The target was beta-phosphoglucomutase from Verrucomicrobiota, an enzyme that interconverts beta-glucose 1-phosphate and glucose 6-phosphate. The site lay on two of its helices and the neighbouring loops, and the binder was a 75-residue minibinder. All structures and binding effects described here were computed, and none should be taken as an experimental result.

Target sequence: MTTVRWDGLIWDVDGTIALTEREGHLPACNAAFAAMDLPIRWSWEEFQGLLGVPGNELRMKRALEALDHPPDHPEEVAGQLARLKKKLYLERFLSCTSLRPGIRDLIREARERGLRQAIVTTSDEEQIHALLSLHLPEEKGWFSPVFGKRAGRKTAPDSPLYRRCLAEWGCAGNRVLAIEDSEVGLRAACEAGIPTVVTYNDYTSGHDFRGASWVTSSLARVSLDRLAQEVPEA

Starting binder sequence: MTEDEKEKKKKIMEKVQDILDDLFFAFLEVLAAIREGFGGDDEESKEKMPRFSMEEINGMVKFRAEVRKRVSEKL

In silico complex, binder last:
């Protein structure tokens, strides 16, 4: 057993801890459109293209503006849709999401080895807490801080939520490891000076992972010692 | 108006927004229950289902805006 060289792990959520986009968020969006009798239905391919657009409200506003007969106030209808989508996600589609293999074991090992753990995500805090309560009920209290959509901006440039996590922990970036699934998340962590492991999924496998410390399709059976073997020290 | 009074009014208006959302979601639940009563599959049932037009969607947005305005004026 080698000595663990990190003081903490920072976790992305959607696509990293759990598979949520195709299984939960997309069907929740389409259910919101259907509930309001709007002639909008996103395919998975369309939704993937929208993941680069920050937030469901802007995505929905653009879809409303593209209708043959848009509503008079598409921004306000989009706000209503986004709130309805959140309700539908929490009530109906969250249970369709799944924890990725190896995630619970690694979170538990990090706790046992005395590492700090945080969440930095673009997702809404209520949705994060519900997802953690569903999939990680015993572990959910081990994350501090938990930064979601309401805490600020995660992404480059500056990556303020990643930097804020380092500041709250009093840790240098090279003493922390980020776990992400996508090129946007990887860039965010790297710009904060944090070495990053990418655990891609079917949705992100084609992304540009240059700059990652390690790229893998899964964290199944991956220990902290395995991470130390795969992640370069410098 | 003080910053404390501004913050208090902001919290009240957020609660008003939440209540208006809950009312709207309740209407959607009633509509979903009616749709379930029709069975949902055949062409006749689909044609008879209650639906929103774009005019009604616009009207709901205008109504919500007017309620918020009148409440704000009383604060």
């Amino acid at each position: 057993m080698t000595t663990v060289r990190w003081d903490g792990l920072i976790w992305d959520v959607d696509g990293t801890i759990a598979l949520t986009e195709r299984e939960g968020h997309l069907p929740a969006c389409n259910a919101a459109f259907a509930a309001m009798d709007l002639p909008i239905r996103w395919s998975w391919e369309e939704f993937q293209g929208l993941l680069g657009v920050p937030g469901n409200e802007l995505r929905m506003k653009r879809a409303l503006e593209a209708l043959d007969h848009p509503p008079d106030h598409p921004e306000e209808v989009a706000g209503q849709l986004a709130r309805l989508k959140k309700k539908l996600y929490l009530e109906r589609f969250l249970s369709c999401t799944s924890l990725r293999p190896g995630i619970r074991d690694l979170i538990r090992e990090a706790r046992e080895r005395g590492l700090r753990q945080a969440i930095v995500t673009t997702s809404d805090e209520e949705q994060i807490h519900a997802l953690l309560s569903l999939h990680l009920p015993e572990e959910k209290g081990w994350f501090s801080p938990v930064f979601g959509k309401r805490a600020g901006r995660k992404t480059a440039p500056d990556s303020p939520l990643y930097r804020r996590c380092l500041a709250e922990w009093g840790c240098a970036g090279n003493r922390v490891l980020a776990i992400e699934d996508s090129e946007v998340g990887l860039r965010a962590a790297c710009e904060a000076g944090i070495p990053t492991v990418v655990t891609y999924n079917d949705y992100t496998s084609g992304h540009d992972f240059r700059g990652a410390s390690w790229v893998t399709s899964s964290l199944a059976r991956v220990s902290l010692d395995r991470l130390a073997q795969e992640v370069p020290e410098a | 108006m003080t910053e404390d009074e501004k913050e208090k009014k902001k919290k009240i208006m957020e609660k008003v927004q939440d209540i208006l959302d809950d009312l709207f979601f309740a209407f959607l639940e009633v509509l979903a229950a009616i749709r379930e009563g029709f069975g949902g599959d055949d062409e006749e049932s689909k044609e008879k289902m209650p639906r929103f037009s774009m005019e009604e969607i616009n009207g709901m947005v205008k109504f919500r805006a007017e309620v918020r305005k009148r409440v704000s004026e009383k604060l």

The binder's first helix lay against the target's Met36, Gln80, Arg83, Leu84 and Lys87, while its second ran along the loops carrying Asp37, Leu38 and Pro71 to His73. Each trial was built on and compared with the template, meaning the best design up to that point.

Incorporating N58F, in the second helix, was predicted to reduce affinity. Asn58 had rested against the target's Pro71 and Asp72 and hydrogen-bonded to the Asp72 backbone. A phenyl ring cannot make that bond, which may explain the loss, although the variant could not be placed on the target with confidence.

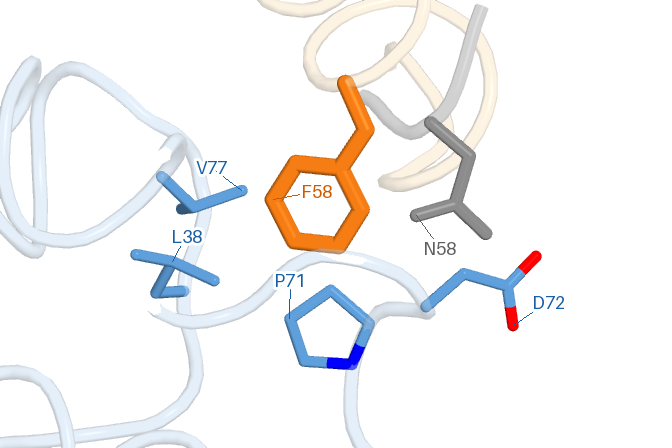
N58F, with the old side chain in gray, the new one in orange and the target's Leu38, Pro71, Asp72 and Val77 in blue. Here and below, any dashes link polar atoms that lie close in one sampled model; the text follows the consensus of the predictions, so the two can differ.

With D21W, in the first helix, the modelled interface was far worse than the template's. Asp21 had lain against the target's Arg83 in a salt bridge. No reliable pose emerged, but tryptophan removes the negative charge and adds considerable bulk, and either could have hurt.

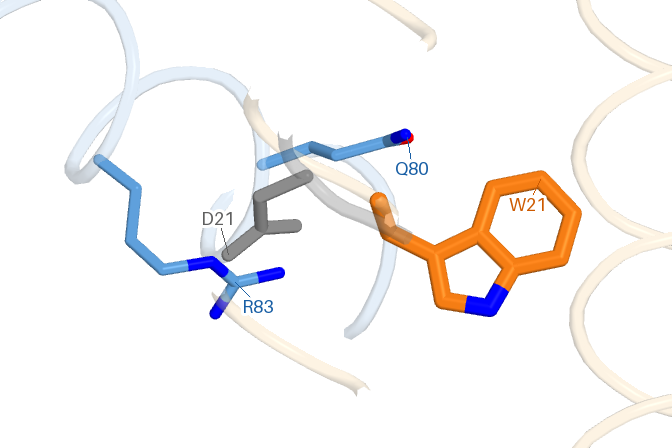
D21W laid onto the template's pose, beside the target's Gln80 and Arg83.

Once F25Q and M54T were introduced together, binding was expected to decrease. Phe25, in the first helix, had covered the target's Arg83, Leu84 and Lys87, and Met54, in the second, had touched Pro71. Both mutations give up nonpolar surface, but the pose was uncertain and their effects could not be separated.

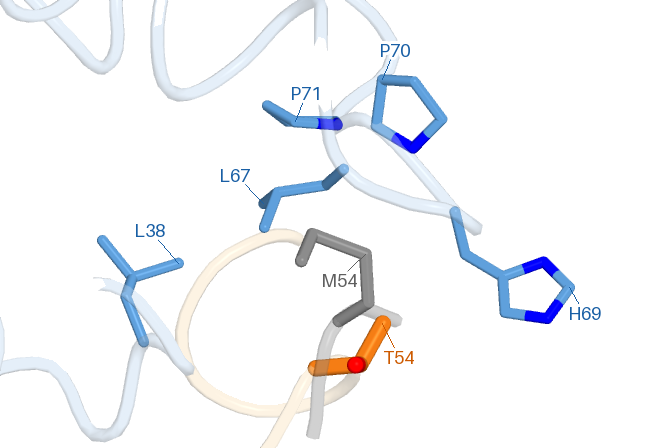
M54T laid onto the template's pose, near the target's Leu38, His69, Pro70 and Pro71.

Introducing D21I was predicted to cut affinity sharply, and it left the binder's placement in doubt. Isoleucine is much smaller than tryptophan, yet it fared just as poorly. The simplest reading was that both suffered from losing the salt bridge to the target's Arg83.

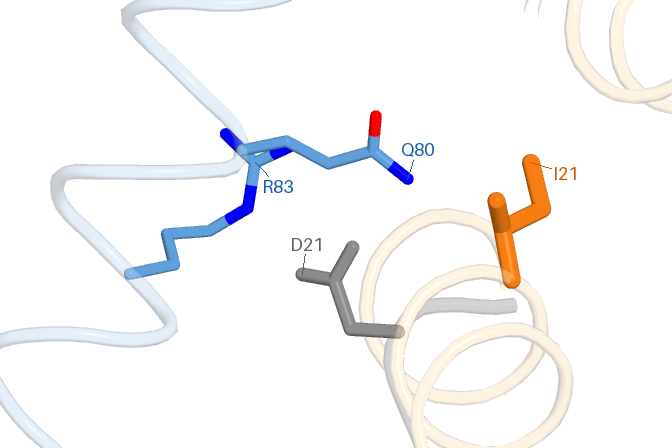
D21I superposed on the template's pose, with the target's Gln80 and Arg83.

For F25M with I57V, the computed interface was worse than the template's. Ile57, in the second helix, had sat against the target's Leu38 and Val77. Both replacements are hydrophobic, but methionine lacks the flat ring that had lain over the target's Leu84 and Lys87, and valine is a carbon smaller than isoleucine. Without a dependable pose, looser packing was only an inference.

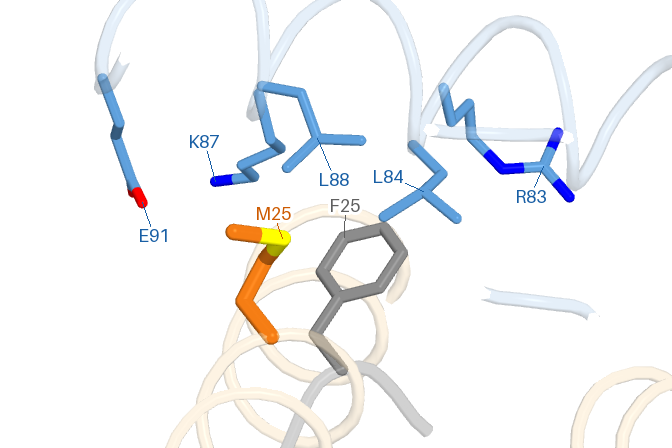
F25M beside the target's Arg83, Leu84, Lys87, Leu88 and Glu91.

When I57V was taken alone, binding was again expected to fall, and the pose remained uncertain. Removing one methyl group was therefore enough to do harm, perhaps by shortening the reach toward the target's Leu38 and Val77. The previous result could thus not be pinned on F25M.

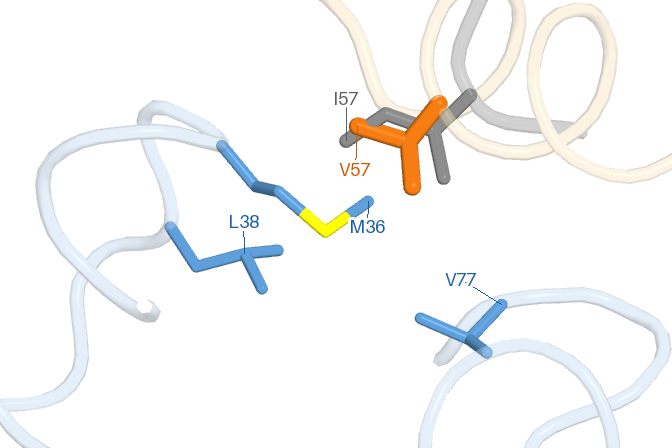
I57V among the target's Met36, Leu38 and Val77.

Incorporating S53T, in the second helix, was predicted to boost affinity, and this variant became the template. Neither serine nor threonine touched the target consistently in this comparison. Elsewhere, the binder's Gln17 came to rest on the target's Arg83, and its Ile57 reached the target's Met36. The branched side chain may have shifted how the helices sat, but no direct contact explained the gain.

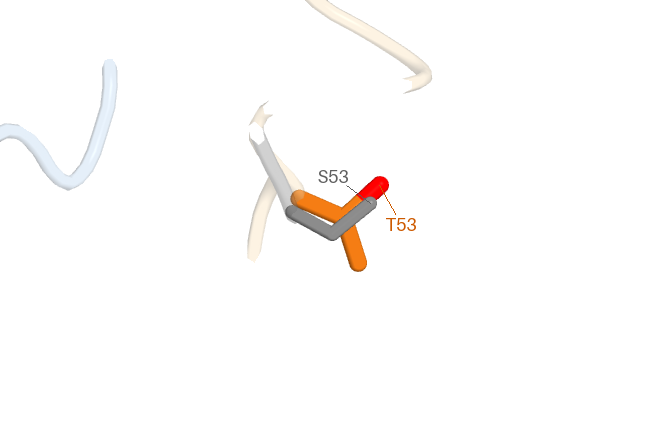
S53T, with no target residue near enough to be drawn.

The modelled interface for E29D, in the first helix, was about equal to the template's. Glu29 had only grazed the target's Lys87, and the shorter aspartate made no lasting contact. There was apparently little to lose, and the mutation was not kept.

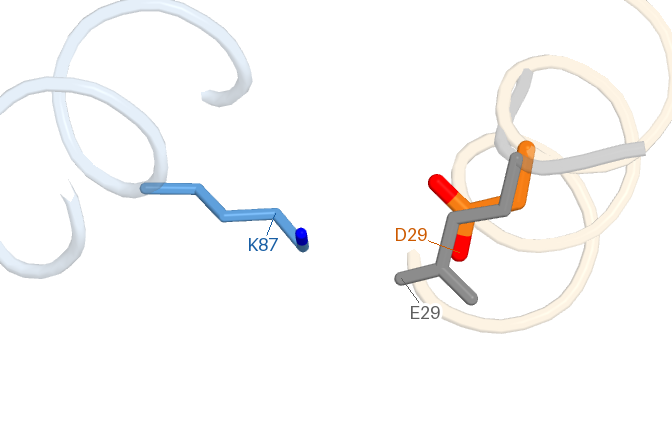
E29D near the target's Lys87.

Once I57E and R64K were combined, binding was expected to drop steeply, and no trustworthy pose was found. Glutamate put a charge where Ile57 had met the target's hydrophobic Met36, Leu38 and Val77. Lysine preserved the positive charge that Arg64, further along the second helix, had held near the target's Arg83. Burying a carboxylate seemed the likelier problem, though neither mutation was tested alone.

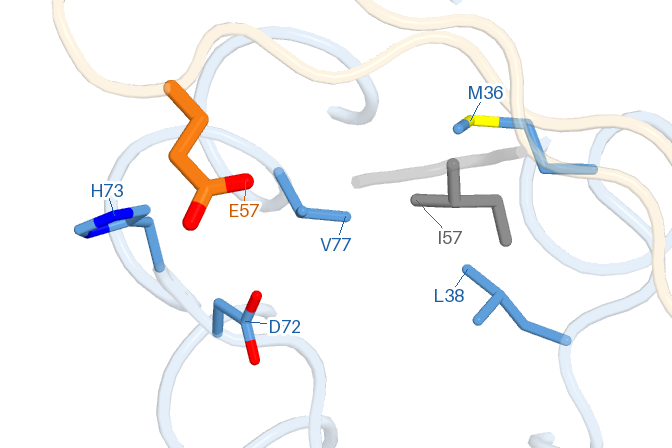
I57E laid onto the template's pose, with the target's Met36, Leu38, His73 and Val77.

Adding F52Y and I57K was predicted to reduce affinity greatly. Phe52, in the second helix, had touched the target's Met36 and made a backbone hydrogen bond to Asp37, which tyrosine could in principle retain. The pair brought a hydroxyl and a positive charge toward a nonpolar patch. Either might have been costly, and the pose was too uncertain to tell.

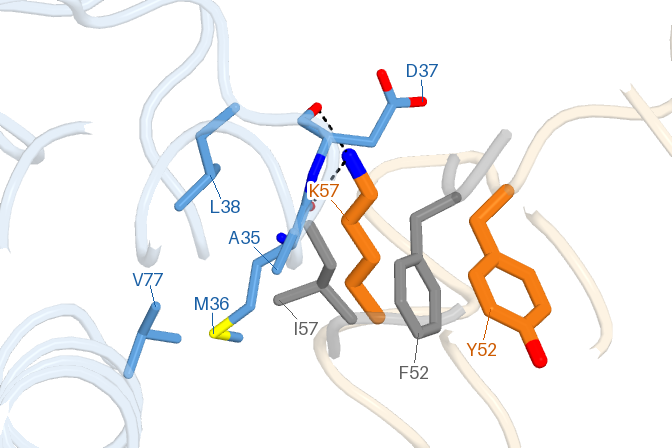
I57K and F52Y beside the target's Met36, Asp37, Leu38 and Val77.

For D42S, the computed interface was about as good as the template's, which stayed in place. This position lay in a binder loop, and neither side chain made a persistent contact with the target.

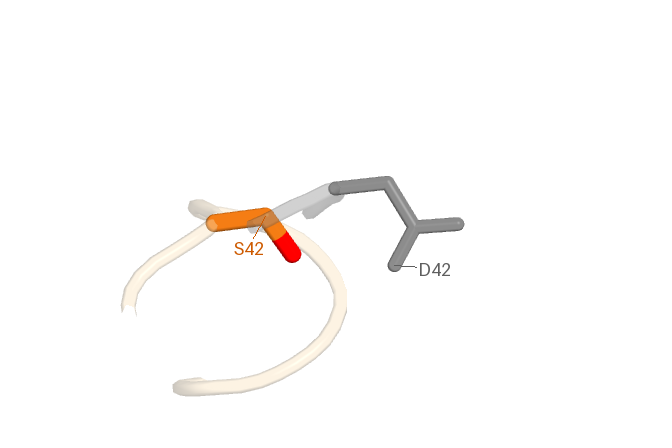
D42S, with no target residue close enough to show.

With F25E and I57F in place, binding was expected to decrease substantially. Glutamate might in principle pair with the target's Lys87, but it sacrifices the ring that had covered Leu84. Phenylalanine kept position 57 hydrophobic but may have crowded the target's Met36, Leu38 and Val77. No clear pose emerged to support either explanation.

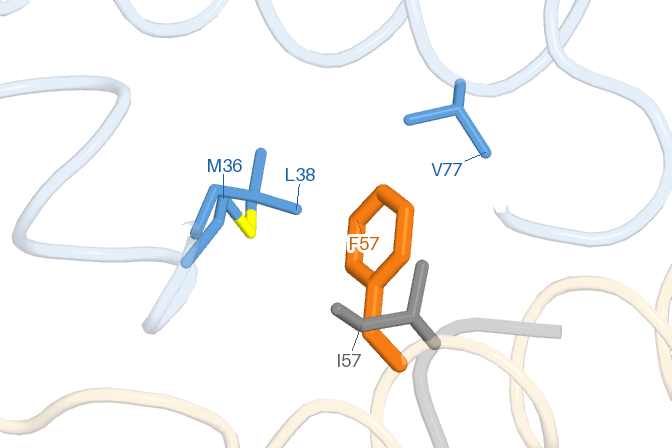
I57F with the target's Met36, Leu38 and Val77.

Incorporating Q17K, in the first helix, was predicted to lower affinity. In the template, neutral Gln17 leaned on the target's Arg83. Lysine would bring a like charge to that arginine, so repulsion was plausible, although the variant's own contacts could not be established.

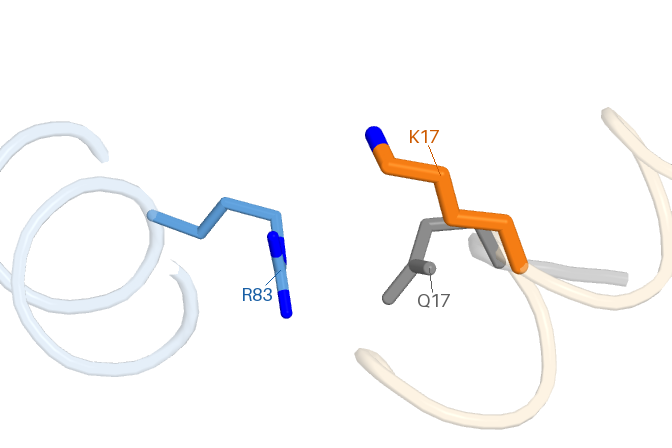
Q17K next to the target's Arg83.

The predicted interface for F24Y was far poorer than the template's. Phe24, in the first helix, had nestled against the target's Met36 and Gln80. Tyrosine adds only a hydroxyl, which suggested that the tip of the ring had no spare room or no partner for a polar group. The pose was too doubtful to distinguish the two.

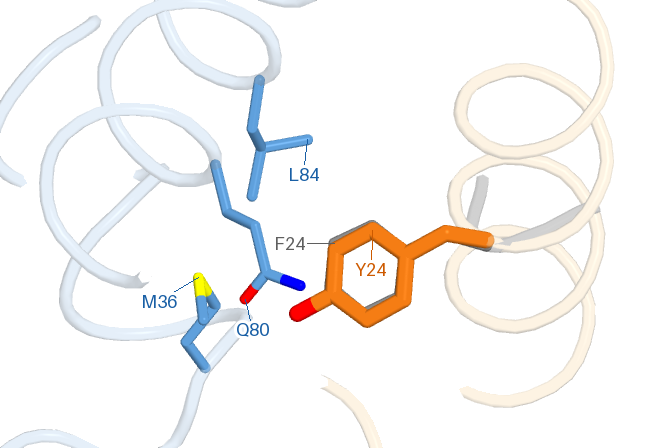
F24Y among the target's Met36, Gln80 and Leu84.

Once R64G was made, binding was expected to increase, and the mutation was carried forward. Arg64 had held a positive charge close to the target's Arg83, whereas glycine made no stable contact. The binder's Arg68 also gained a salt bridge to the target's Glu76. Glycine is usually unfavorable in a helix, so relief of repulsion and the new ion pair presumably outweighed that cost.

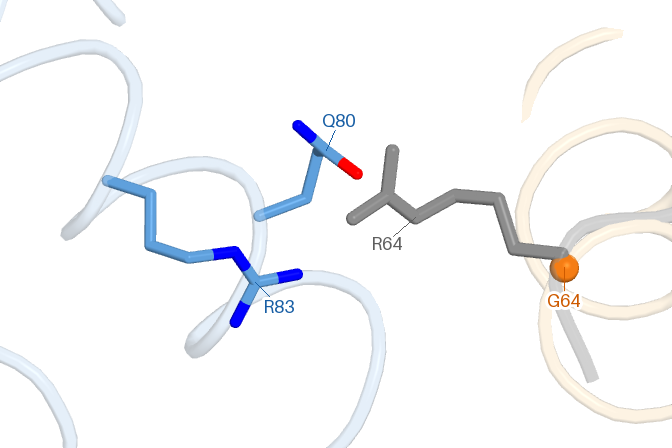
R64G near the target's Gln80 and Arg83.

Introducing P50R and A65M together was predicted to raise affinity, and both entered the template. Neither original residue, in the second helix, had engaged the target steadily. Arg50 now lay against the target's Asp37 and Pro39, and Met65 against His73 and Glu76. The longer side chains seemed to extend the interface, though neither could be credited alone.

The surrounding packing also shifted. The binder's Phe25, Leu28 and Arg35 picked up contacts with the target's Arg83, Met36 and Asp37, respectively, while its Leu28, Arg51 and Phe52 came away from Leu84, Asp37 and Met36.

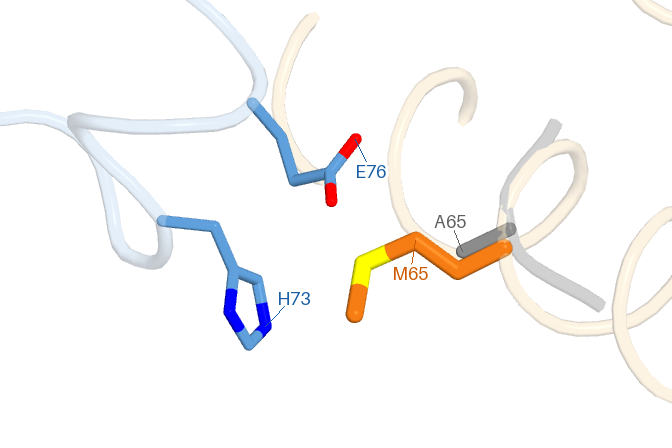
A65M beside the target's His73 and Glu76.

With N58K, the modelled interface was worse than the template's. Asn58 had hydrogen-bonded to the backbone of the target's Asp72, and lysine found no lasting contact despite that nearby acid. The binder's Thr53 gained a hydrogen bond to the target's Asp37, but Arg51 lost one to His69, and Arg35 and Arg50 lost their packing against Asp37 and Pro39, respectively. As with N58F, the result suggested that a short amide suited this loop.

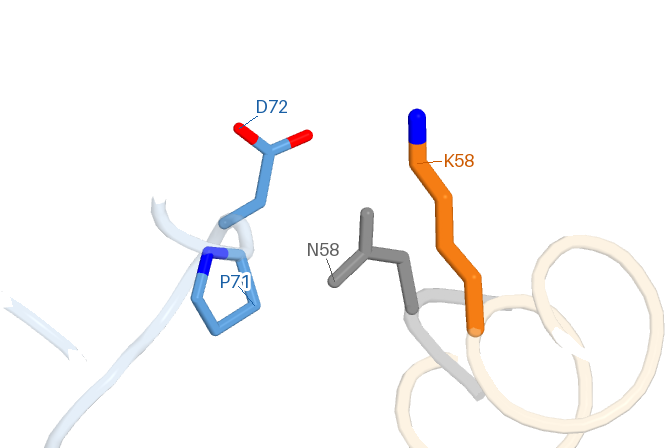
N58K with the target's Pro71 and Asp72.

When V61H was introduced in the second helix, binding was expected to fall sharply. Val61 had rested on the target's Glu76, whereas histidine lay against Val77 and Gln80. The binder's Asn58 lost its hydrogen bond to the target's Asp72, while Phe25 parted from Arg83 and Arg50 from Pro39. The larger ring may have levered the binder out of position, disturbing even distant contacts.

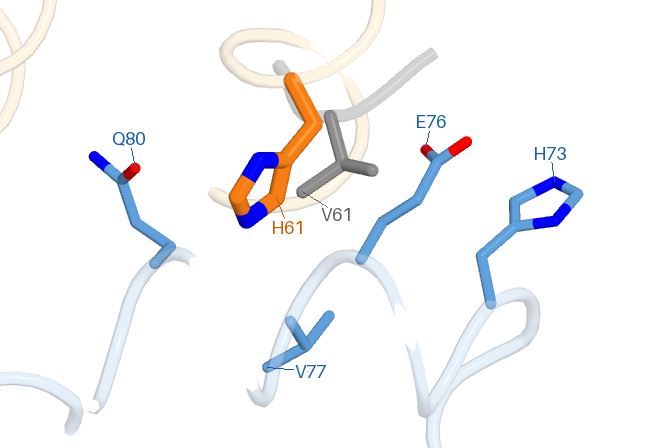
V61H among the target's His73, Glu76, Val77 and Gln80.

The best design overall carried P50R, S53T, R64G and A65M. It was predicted to bind far better than the start, and its interface was modelled with confidence.

Final binder sequence: MTEDEKEKKKKIMEKVQDILDDLFFAFLEVLAAIREGFGGDDEESKEKMRRFTMEEINGMVKFGMEVRKRVSEKL

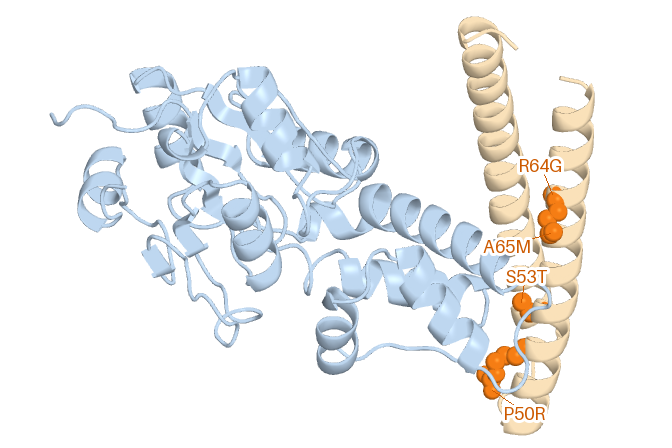
The final complex, with the target in pale blue, the binder in pale orange and the side chains that differ from the start as orange spheres.

On the binder's first helix, the predictions favored aspartate at 21 to pair with the target's Arg83, and neutral glutamine at 17 beside it. They also favored phenylalanine at 24, against the target's Met36 and Gln80. Phenylalanine at 25 covered the target's Leu84 and Lys87, though it was only ever changed alongside another residue.

On the second helix, they favored isoleucine at 57 for the hydrophobic patch around the target's Met36, asparagine at 58 for the Asp72 backbone, and compact valine at 61. Threonine at 53 and glycine at 64 were preferred, the latter accompanied by a salt bridge from the binder's Arg68 to the target's Glu76. Arginine at 50 and methionine at 65 were favored as a pair that reached additional target surface.

The predictions argued against positive charge near the target's Arg83, loss of the acid at binder position 21, a hydroxyl on the ring at 24 and a bulky ring at 61. Position 57 did not tolerate trimming to valine, and charge or extra bulk there also looked unfavorable, though that evidence came only from paired mutations.